Q: The target is a polymerase beta nucleotidyltransferase domain-containing protein from Marinobacterium nitratireducens: MSDQDRLLERIEQLAQKNDNITVLWLYGSRAKGTAQPESDYDLAVAFRRFPDDAWDRRLQPELLALEWADELGMPTSRLSVADINHIPLTLAHSIIRDGKVLLANDRLRLAREENRITSMWELDHEYHKRQFGDV

The starting nanobody, numbered sequentially, is: QVKLEESGGGLVQAGRSLRLSCAASEHIFSSNYAGWFRQAPGKERESVAVIKVKSDSTSYADSVKGRFTISRDNAKKTLYLQMNSLKPEDTAVYYCAAIWVDPRISTSWGQGTQVTVSS

Predicted complex (target, then binder):
Amino acid sequence: MSDQDRLLERIEQLAQKNDNITVLWLYGSRAKGTAQPESDYDLAVAFRRFPDDAWDRRLQPELLALEWADELGMPTSRLSVADINHIPLTLAHSIIRDGKVLLANDRLRLAREENRITSMWELDHEYHKRQFGDV
Amino acid sequence: QVKLEESGGGLVQAGRSLRLSCAASEHIFSSNYAGWFRQAPGKERESVAVIKVKSDSTSYADSVKGRFTISRDNAKKTLYLQMNSLKPEDTAVYYCAAIWVDPRISTSWGQGTQVTVSS
Repeated sequence: MSDQDRLLERIEQLAQKNDNITVLWLYGSRAKGTAQPESDYDLAVAFRRFPDDAWDRRLQPELLALEWADELGMPTSRLSVADINHIPLTLAHSIIRDGKVLLANDRLRLAREENRITSMWELDHEYHKRQFGDV
Repeated sequence: QVKLEESGGGLVQAGRSLRLSCAASEHIFSSNYAGWFRQAPGKERESVAVIKVKSDSTSYADSVKGRFTISRDNAKKTLYLQMNSLKPEDTAVYYCAAIWVDPRISTSWGQGTQVTVSS
């Protein structure tokens, strides 16, 4: 079992204990198989609950990354967490296309996020085609 | 509710240092995290430095790494931010905060202290 496999297993266990996590993705170089040993771990999460305050909501992924880096005994610079609901569409689309689902406690939520992001991406692409024609 | 009060701000030349303090009326470190945030005119408030209360693990914004250090004194119920090698880009109102992981509990903020860095 590789060091990466052991670490991902620990991350999945941490996610299973957190009832505010419905879906967890791995993305970036480690999901694509192009990672170096020192490459970061790029994670994305579908949170179940969000604070009412927009600032506290922006903090959710940052605090989760800090918590998990501490629990795993790794530098905070080596782990990032994205909120699938509050990132640019291009990143969200790459996560659902090229990322790996590490955990899906709520498979309906997973389907909703995949459908939402794919539909938004296709609509954006269709608008671009109409503006610039068939080239 | 934790009441927070920042101090140590002011006008300072680029390259100099300031130390911010955040005093609490109650134990600020009953929270899960404590941190420093800043807001420049016309910009959104951003994270500067955060410390996890249980372990003293820290996280810093890339723009301040190596220059700023967050620390605390439990006995004095005080959070600090040591700001070295200050740049004009560091000009902002600086806020301290007590933060809980439970999303139903809102972050407690101080009133802010102005830091102005002149070239």

A: All structures and binding outcomes here are computed rather than measured.

Q: What do Y33->K and T58->P do to the binder's predicted affinity?

A: They lower it. Y33, in CDR1, packs against target L63 and L66 and hydrogen-bonds to E67 and the L63 backbone, while T58, in CDR2, only grazes the target. The variant has no reliable pose, possibly because lysine covers those leucines poorly or proline strains the backbone.

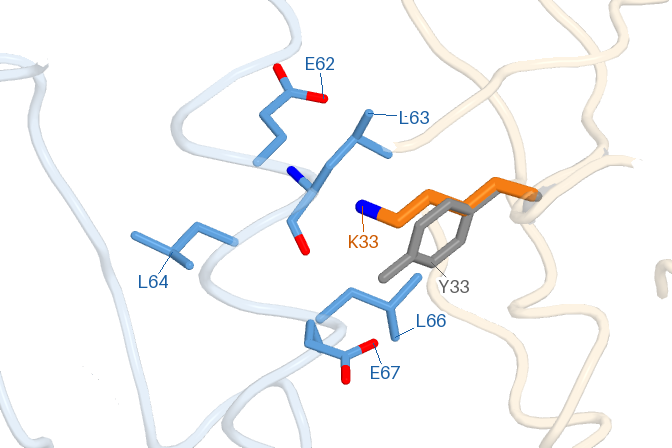
Y33->K, overlaid on the baseline pose near target L63, L66 and E67, with the old side chain gray, the new orange and target residues blue. Each close-up shows one of several predicted models, with close polar atoms joined by dashes; the text counts only contacts that most of the models share.

Q: If we make K52->Y and S57->R, do we lose affinity?

A: Yes, predicted affinity falls. In CDR2, K52 forms salt bridges with target E67 and D70, and S57 hydrogen-bonds to D70. Arginine might seem suited to these acids, but this variant's placement is uncertain, so its contacts are unknown.

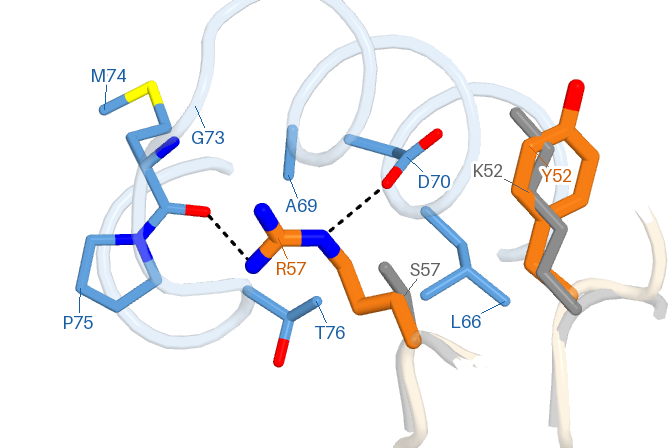
K52->Y and S57->R near target L66, D70 and T76.

Q: Could you tell me whether K52->Y with I99->R is likely to hurt the interaction?

A: Yes, it likely does. I99, in CDR3, just brushes target L59 and L63. No convincing pose emerges; putting a charge beside those leucines may cost something, as may replacing K52.

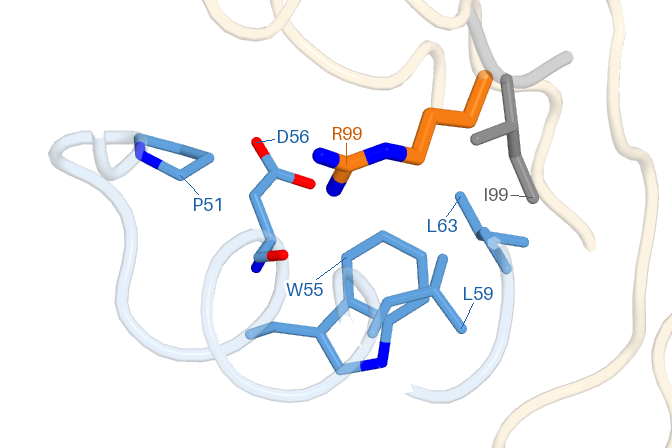
I99->R near target L59 and L63.

Q: What would you expect from Y33->L with S59->A?

A: Probably weaker binding. Binder Y33 and S59, in CDR2, both rest against target L66. The replacements are hydrophobic, yet the variant docks unreliably, suggesting that hydrophobicity alone is not enough.

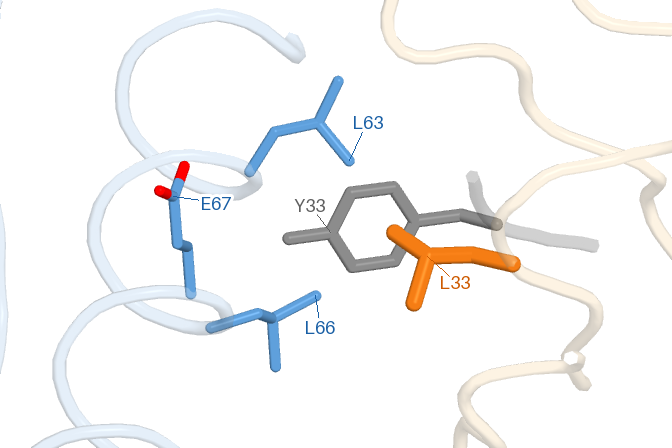
Y33->L near target L63, L66 and E67.

Q: What do Y33->M and I99->Y do to affinity?

A: They lower it in the prediction, leaving the binding mode unresolved. Flexible methionine may be a poor substitute for a flat ring against target L63 and L66, or tyrosine may crowd the space by target L59.

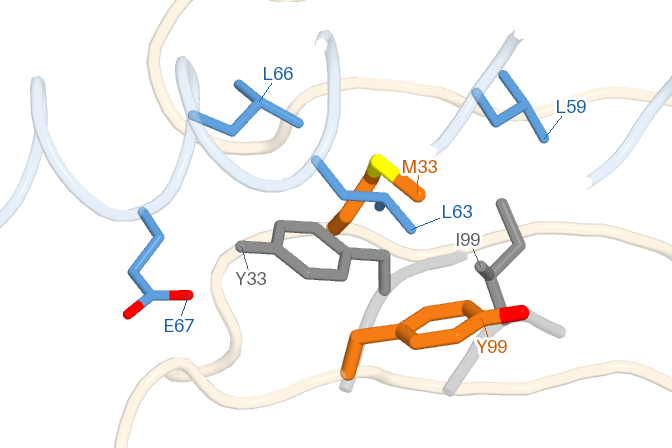
Y33->M and I99->Y near target L59, L63 and L66.

Q: Do we lose affinity with Y33->K and T58->I?

A: Yes, modelled affinity drops, again without a dependable pose. Binder T58 scarcely reaches target L66 and T76. With two different replacements there faring worse, suspicion falls on the shared lysine, though it is never tried alone.

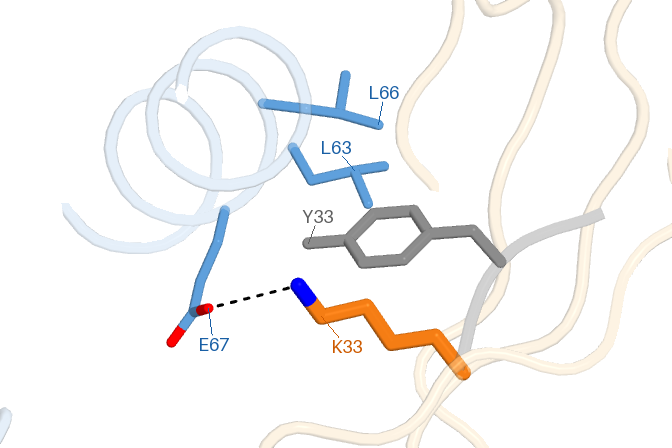
Y33->K near target L63, L66 and E67.

Q: Are S57->E and S106->F likely to hurt the interaction?

A: Yes, they probably are. Binder S57 hydrogen-bonds to target D70, which glutamate could repel, and S106, in CDR3, skims target D56. The variant cannot be placed confidently, so repulsion remains an inference.

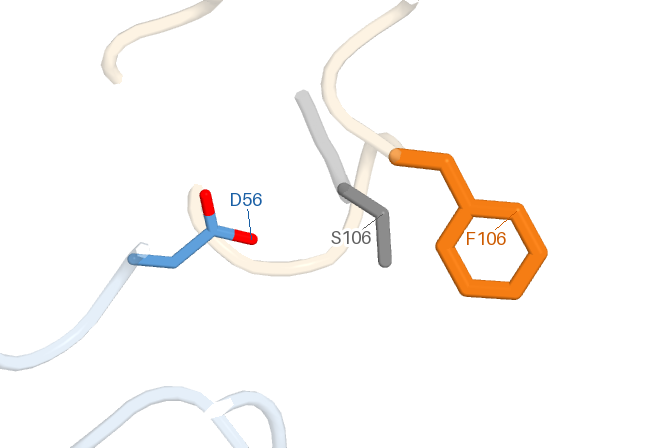
S106->F, overlaid on the baseline pose near target D56.

Q: What would you expect if V50->M and K52->Y were applied?

A: Weaker binding, most likely. V50, in CDR2, packs on target L66, and K52 lies against target D70. Bulkier side chains may crowd this helix, but no trustworthy pose shows it.

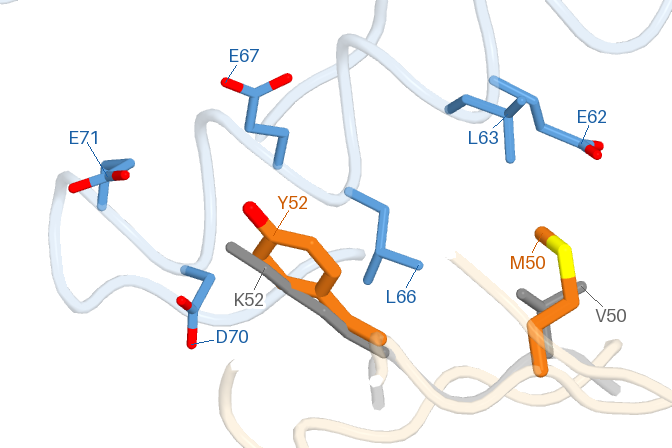
V50->M and K52->Y near target L66, E67 and D70.

Q: How do Y33->D and V50->I affect affinity?

A: They reduce predicted affinity, and the docking becomes uncertain. Isoleucine only modestly enlarges the side chain facing target L66. Aspartate looks more suspect, removing the ring and bringing negative charge near target E67.

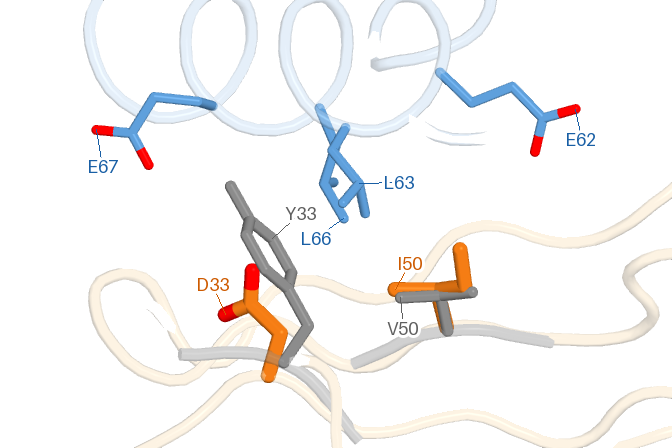
Y33->D and V50->I, overlaid on the baseline pose near target L63, L66 and E67.

Q: If we make K52->Y and T58->F, do we lose affinity?

A: Yes, computed affinity falls, with no settled pose. Every variant carrying Y52 has fared worse, hinting that tyrosine fits badly by target E67 and D70, although it always comes with another change.

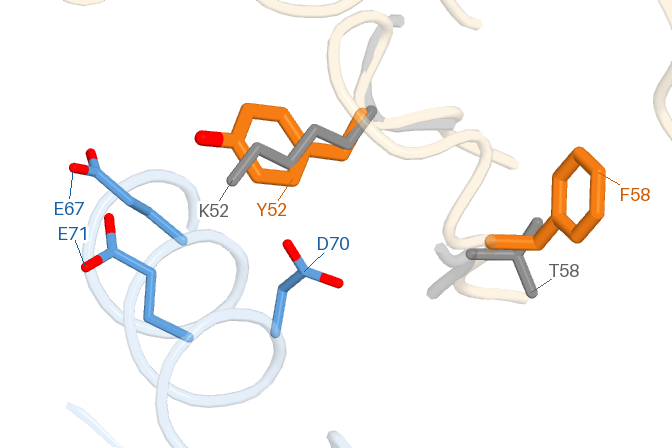
K52->Y and T58->F near target E67, D70 and E71.

Q: Could you say whether Y33->F with S55->P is likely to hurt?

A: Yes, it likely hurts, so the starting design remains the baseline. Phenylalanine keeps the ring but lacks the hydroxyl. Proline cannot offer the hydrogen bond that S55, in CDR2, makes to target D70, and it restricts the loop. The pose is too uncertain to assign blame.

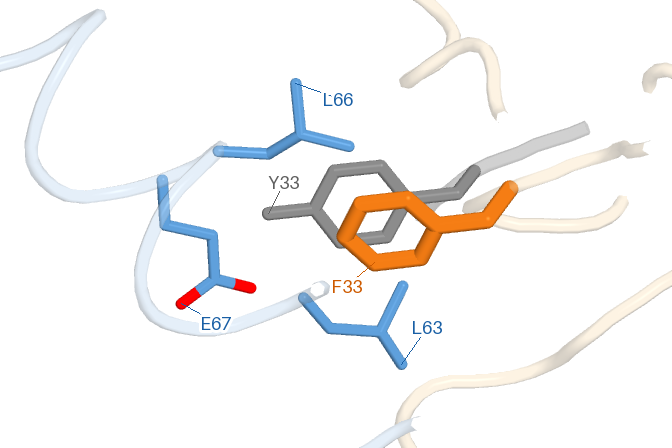
Y33->F near target L63, L66 and E67.

Q: What would you expect from Y33->F with K52->L?

A: Probably stronger binding, and this variant becomes the baseline. Binder F33 gives up the hydrogen bonds but still packs on target L63 and L66. Binder L52 trades the salt bridges for packing on target L66 and D70, while K54, in CDR2, gains a salt bridge to target E71.

Together the changes may form a better hydrophobic patch. Evidently the original polar contacts are dispensable, which also casts suspicion on the proline in the previous variant.

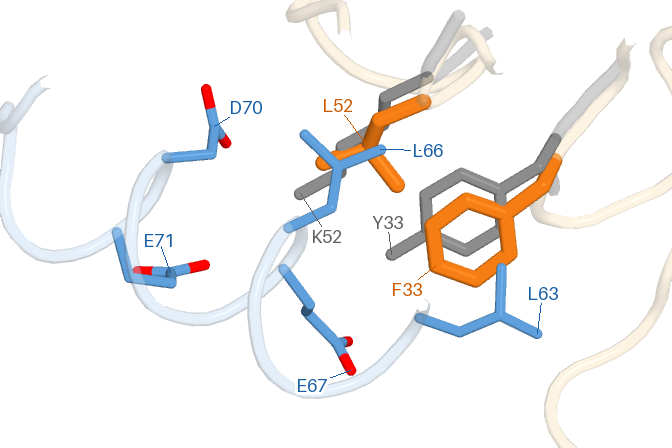
Y33->F and K52->L near target L63, L66, E67, D70 and E71.

Q: What do K54->N and S59->L do to affinity?

A: They lower predicted affinity sharply, so the baseline stands. Binder N54 loses the salt bridge to target E71 and finds no lasting contact. Binder L59 packs on target L66, as serine already does, and framework S47 loses a hydrogen bond to target E62. The missing charge pair is a plausible cause, but leucine's bulk could contribute.

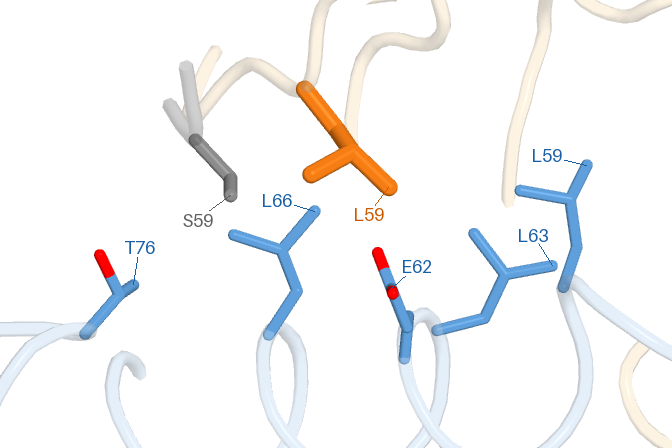
S59->L near target E62, L66 and T76.

Q: Do we lose affinity with D102->Y and S106->T?

A: No, we gain predicted affinity, and both CDR3 changes join the baseline. Their own contacts do not explain it: position 102 has no steady contact before or after, and 106 still only grazes target D56. However, binder I105 now packs on target P51, D56 and Q60, while binder P103 leaves P51. The loop may be settling into a better shape.

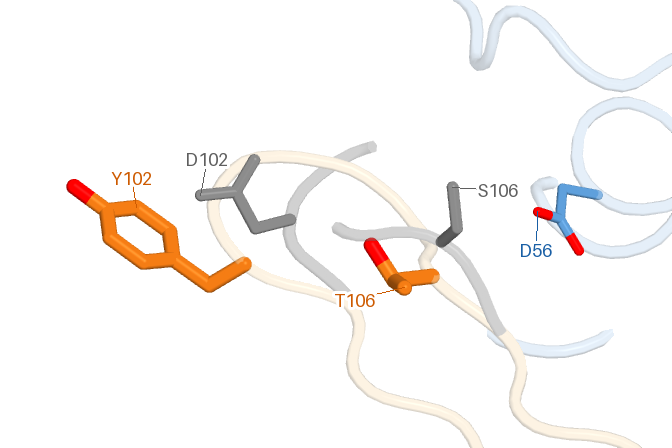
D102->Y and S106->T, with target D56.

Q: Are R104->T and I105->V likely to hurt the interaction?

A: No, they should actually help, and both are carried forward. Binder R104 has a salt bridge to target D52; threonine instead packs on target F50 and P51 and hydrogen-bonds to Q60. Binder V105 keeps the contacts with target D56 and Q60, leaves P51, and reaches L59 and L63.

The backbones of binder P103 and T107 gain hydrogen bonds to target R49 and D56, respectively. Binder L52 slips off target L66, and binder T58 loses a backbone hydrogen bond to target T76. Smaller side chains may let CDR3 sit closer, though neither change is isolated.

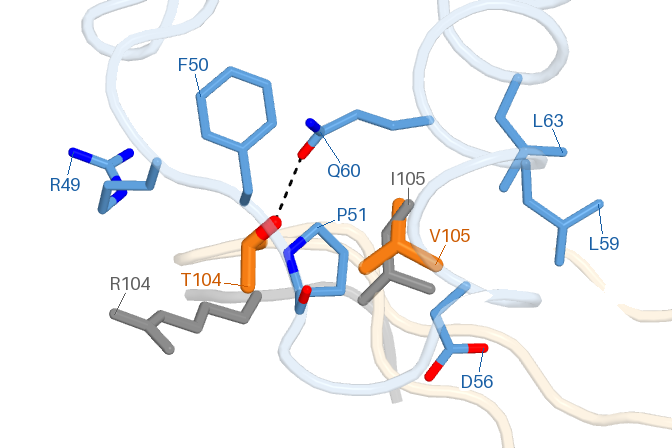
R104->T and I105->V near target F50, P51, D56, L59, Q60 and L63.

Q: What would you expect from F33->G with S59->R?

A: Likely weaker binding, so neither is kept. Glycine gives up the ring's packing on target L63, L66 and E67. Binder R59 retains contact with target L66, packs on T76 and hydrogen-bonds to the backbones of T76 and L79, and binder L52 regains L66.

However, binder K54 loses its salt bridge to target E71, and binder T107 its backbone hydrogen bond to target D56. The gains apparently cannot offset these losses and the missing ring.

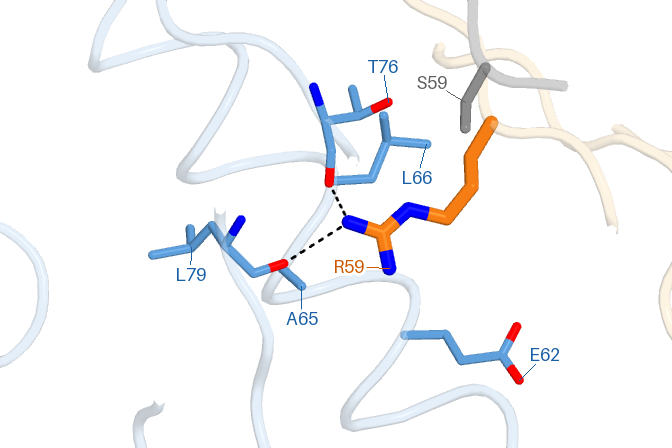
S59->R near target L66, T76 and L79.

Q: Which design is best overall?

A: The one carrying Y33->F, K52->L, D102->Y, R104->T, I105->V and S106->T. It has a confidently modelled interface and is predicted to bind far better than the start: QVKLEESGGGLVQAGRSLRLSCAASEHIFSSNFAGWFRQAPGKERESVAVILVKSDSTSYADSVKGRFTISRDNAKKTLYLQMNSLKPEDTAVYYCAAIWVYPTVTTSWGQGTQVTVSS

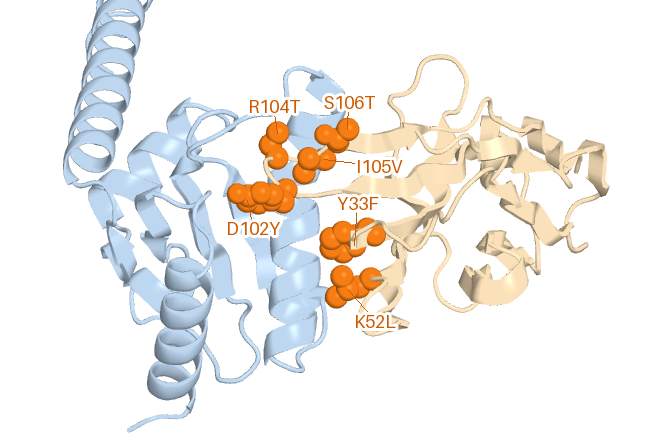
The final complex, with the target pale blue, the binder pale orange and changed side chains as orange spheres.

Q: What does this target want from a binder?

A: The predictions favor hydrophobic cover for its helical surface. Target L63 and L66 take an aromatic ring at binder position 33, supported by V50, I99, V101 and V105. Framework F37, R45 and W109 pack on target W55, and E44 pairs with target R58, though these positions are never varied.

Along the target's acidic stretch, the favored arrangement is binder L52 against D70, small hydrogen-bonding serines at 55 and 57, and a positive K54 facing E71. In CDR3, it is compact T104 and V105 around target Q60, with P103 and T107 hydrogen-bonding to target R49 and D56.

The predictions argue against losing the ring at binder position 33, tyrosine at 52, proline in CDR2, removing the charge at 54, and larger side chains at 57 or 59. Each warning comes from paired changes, so it remains tentative.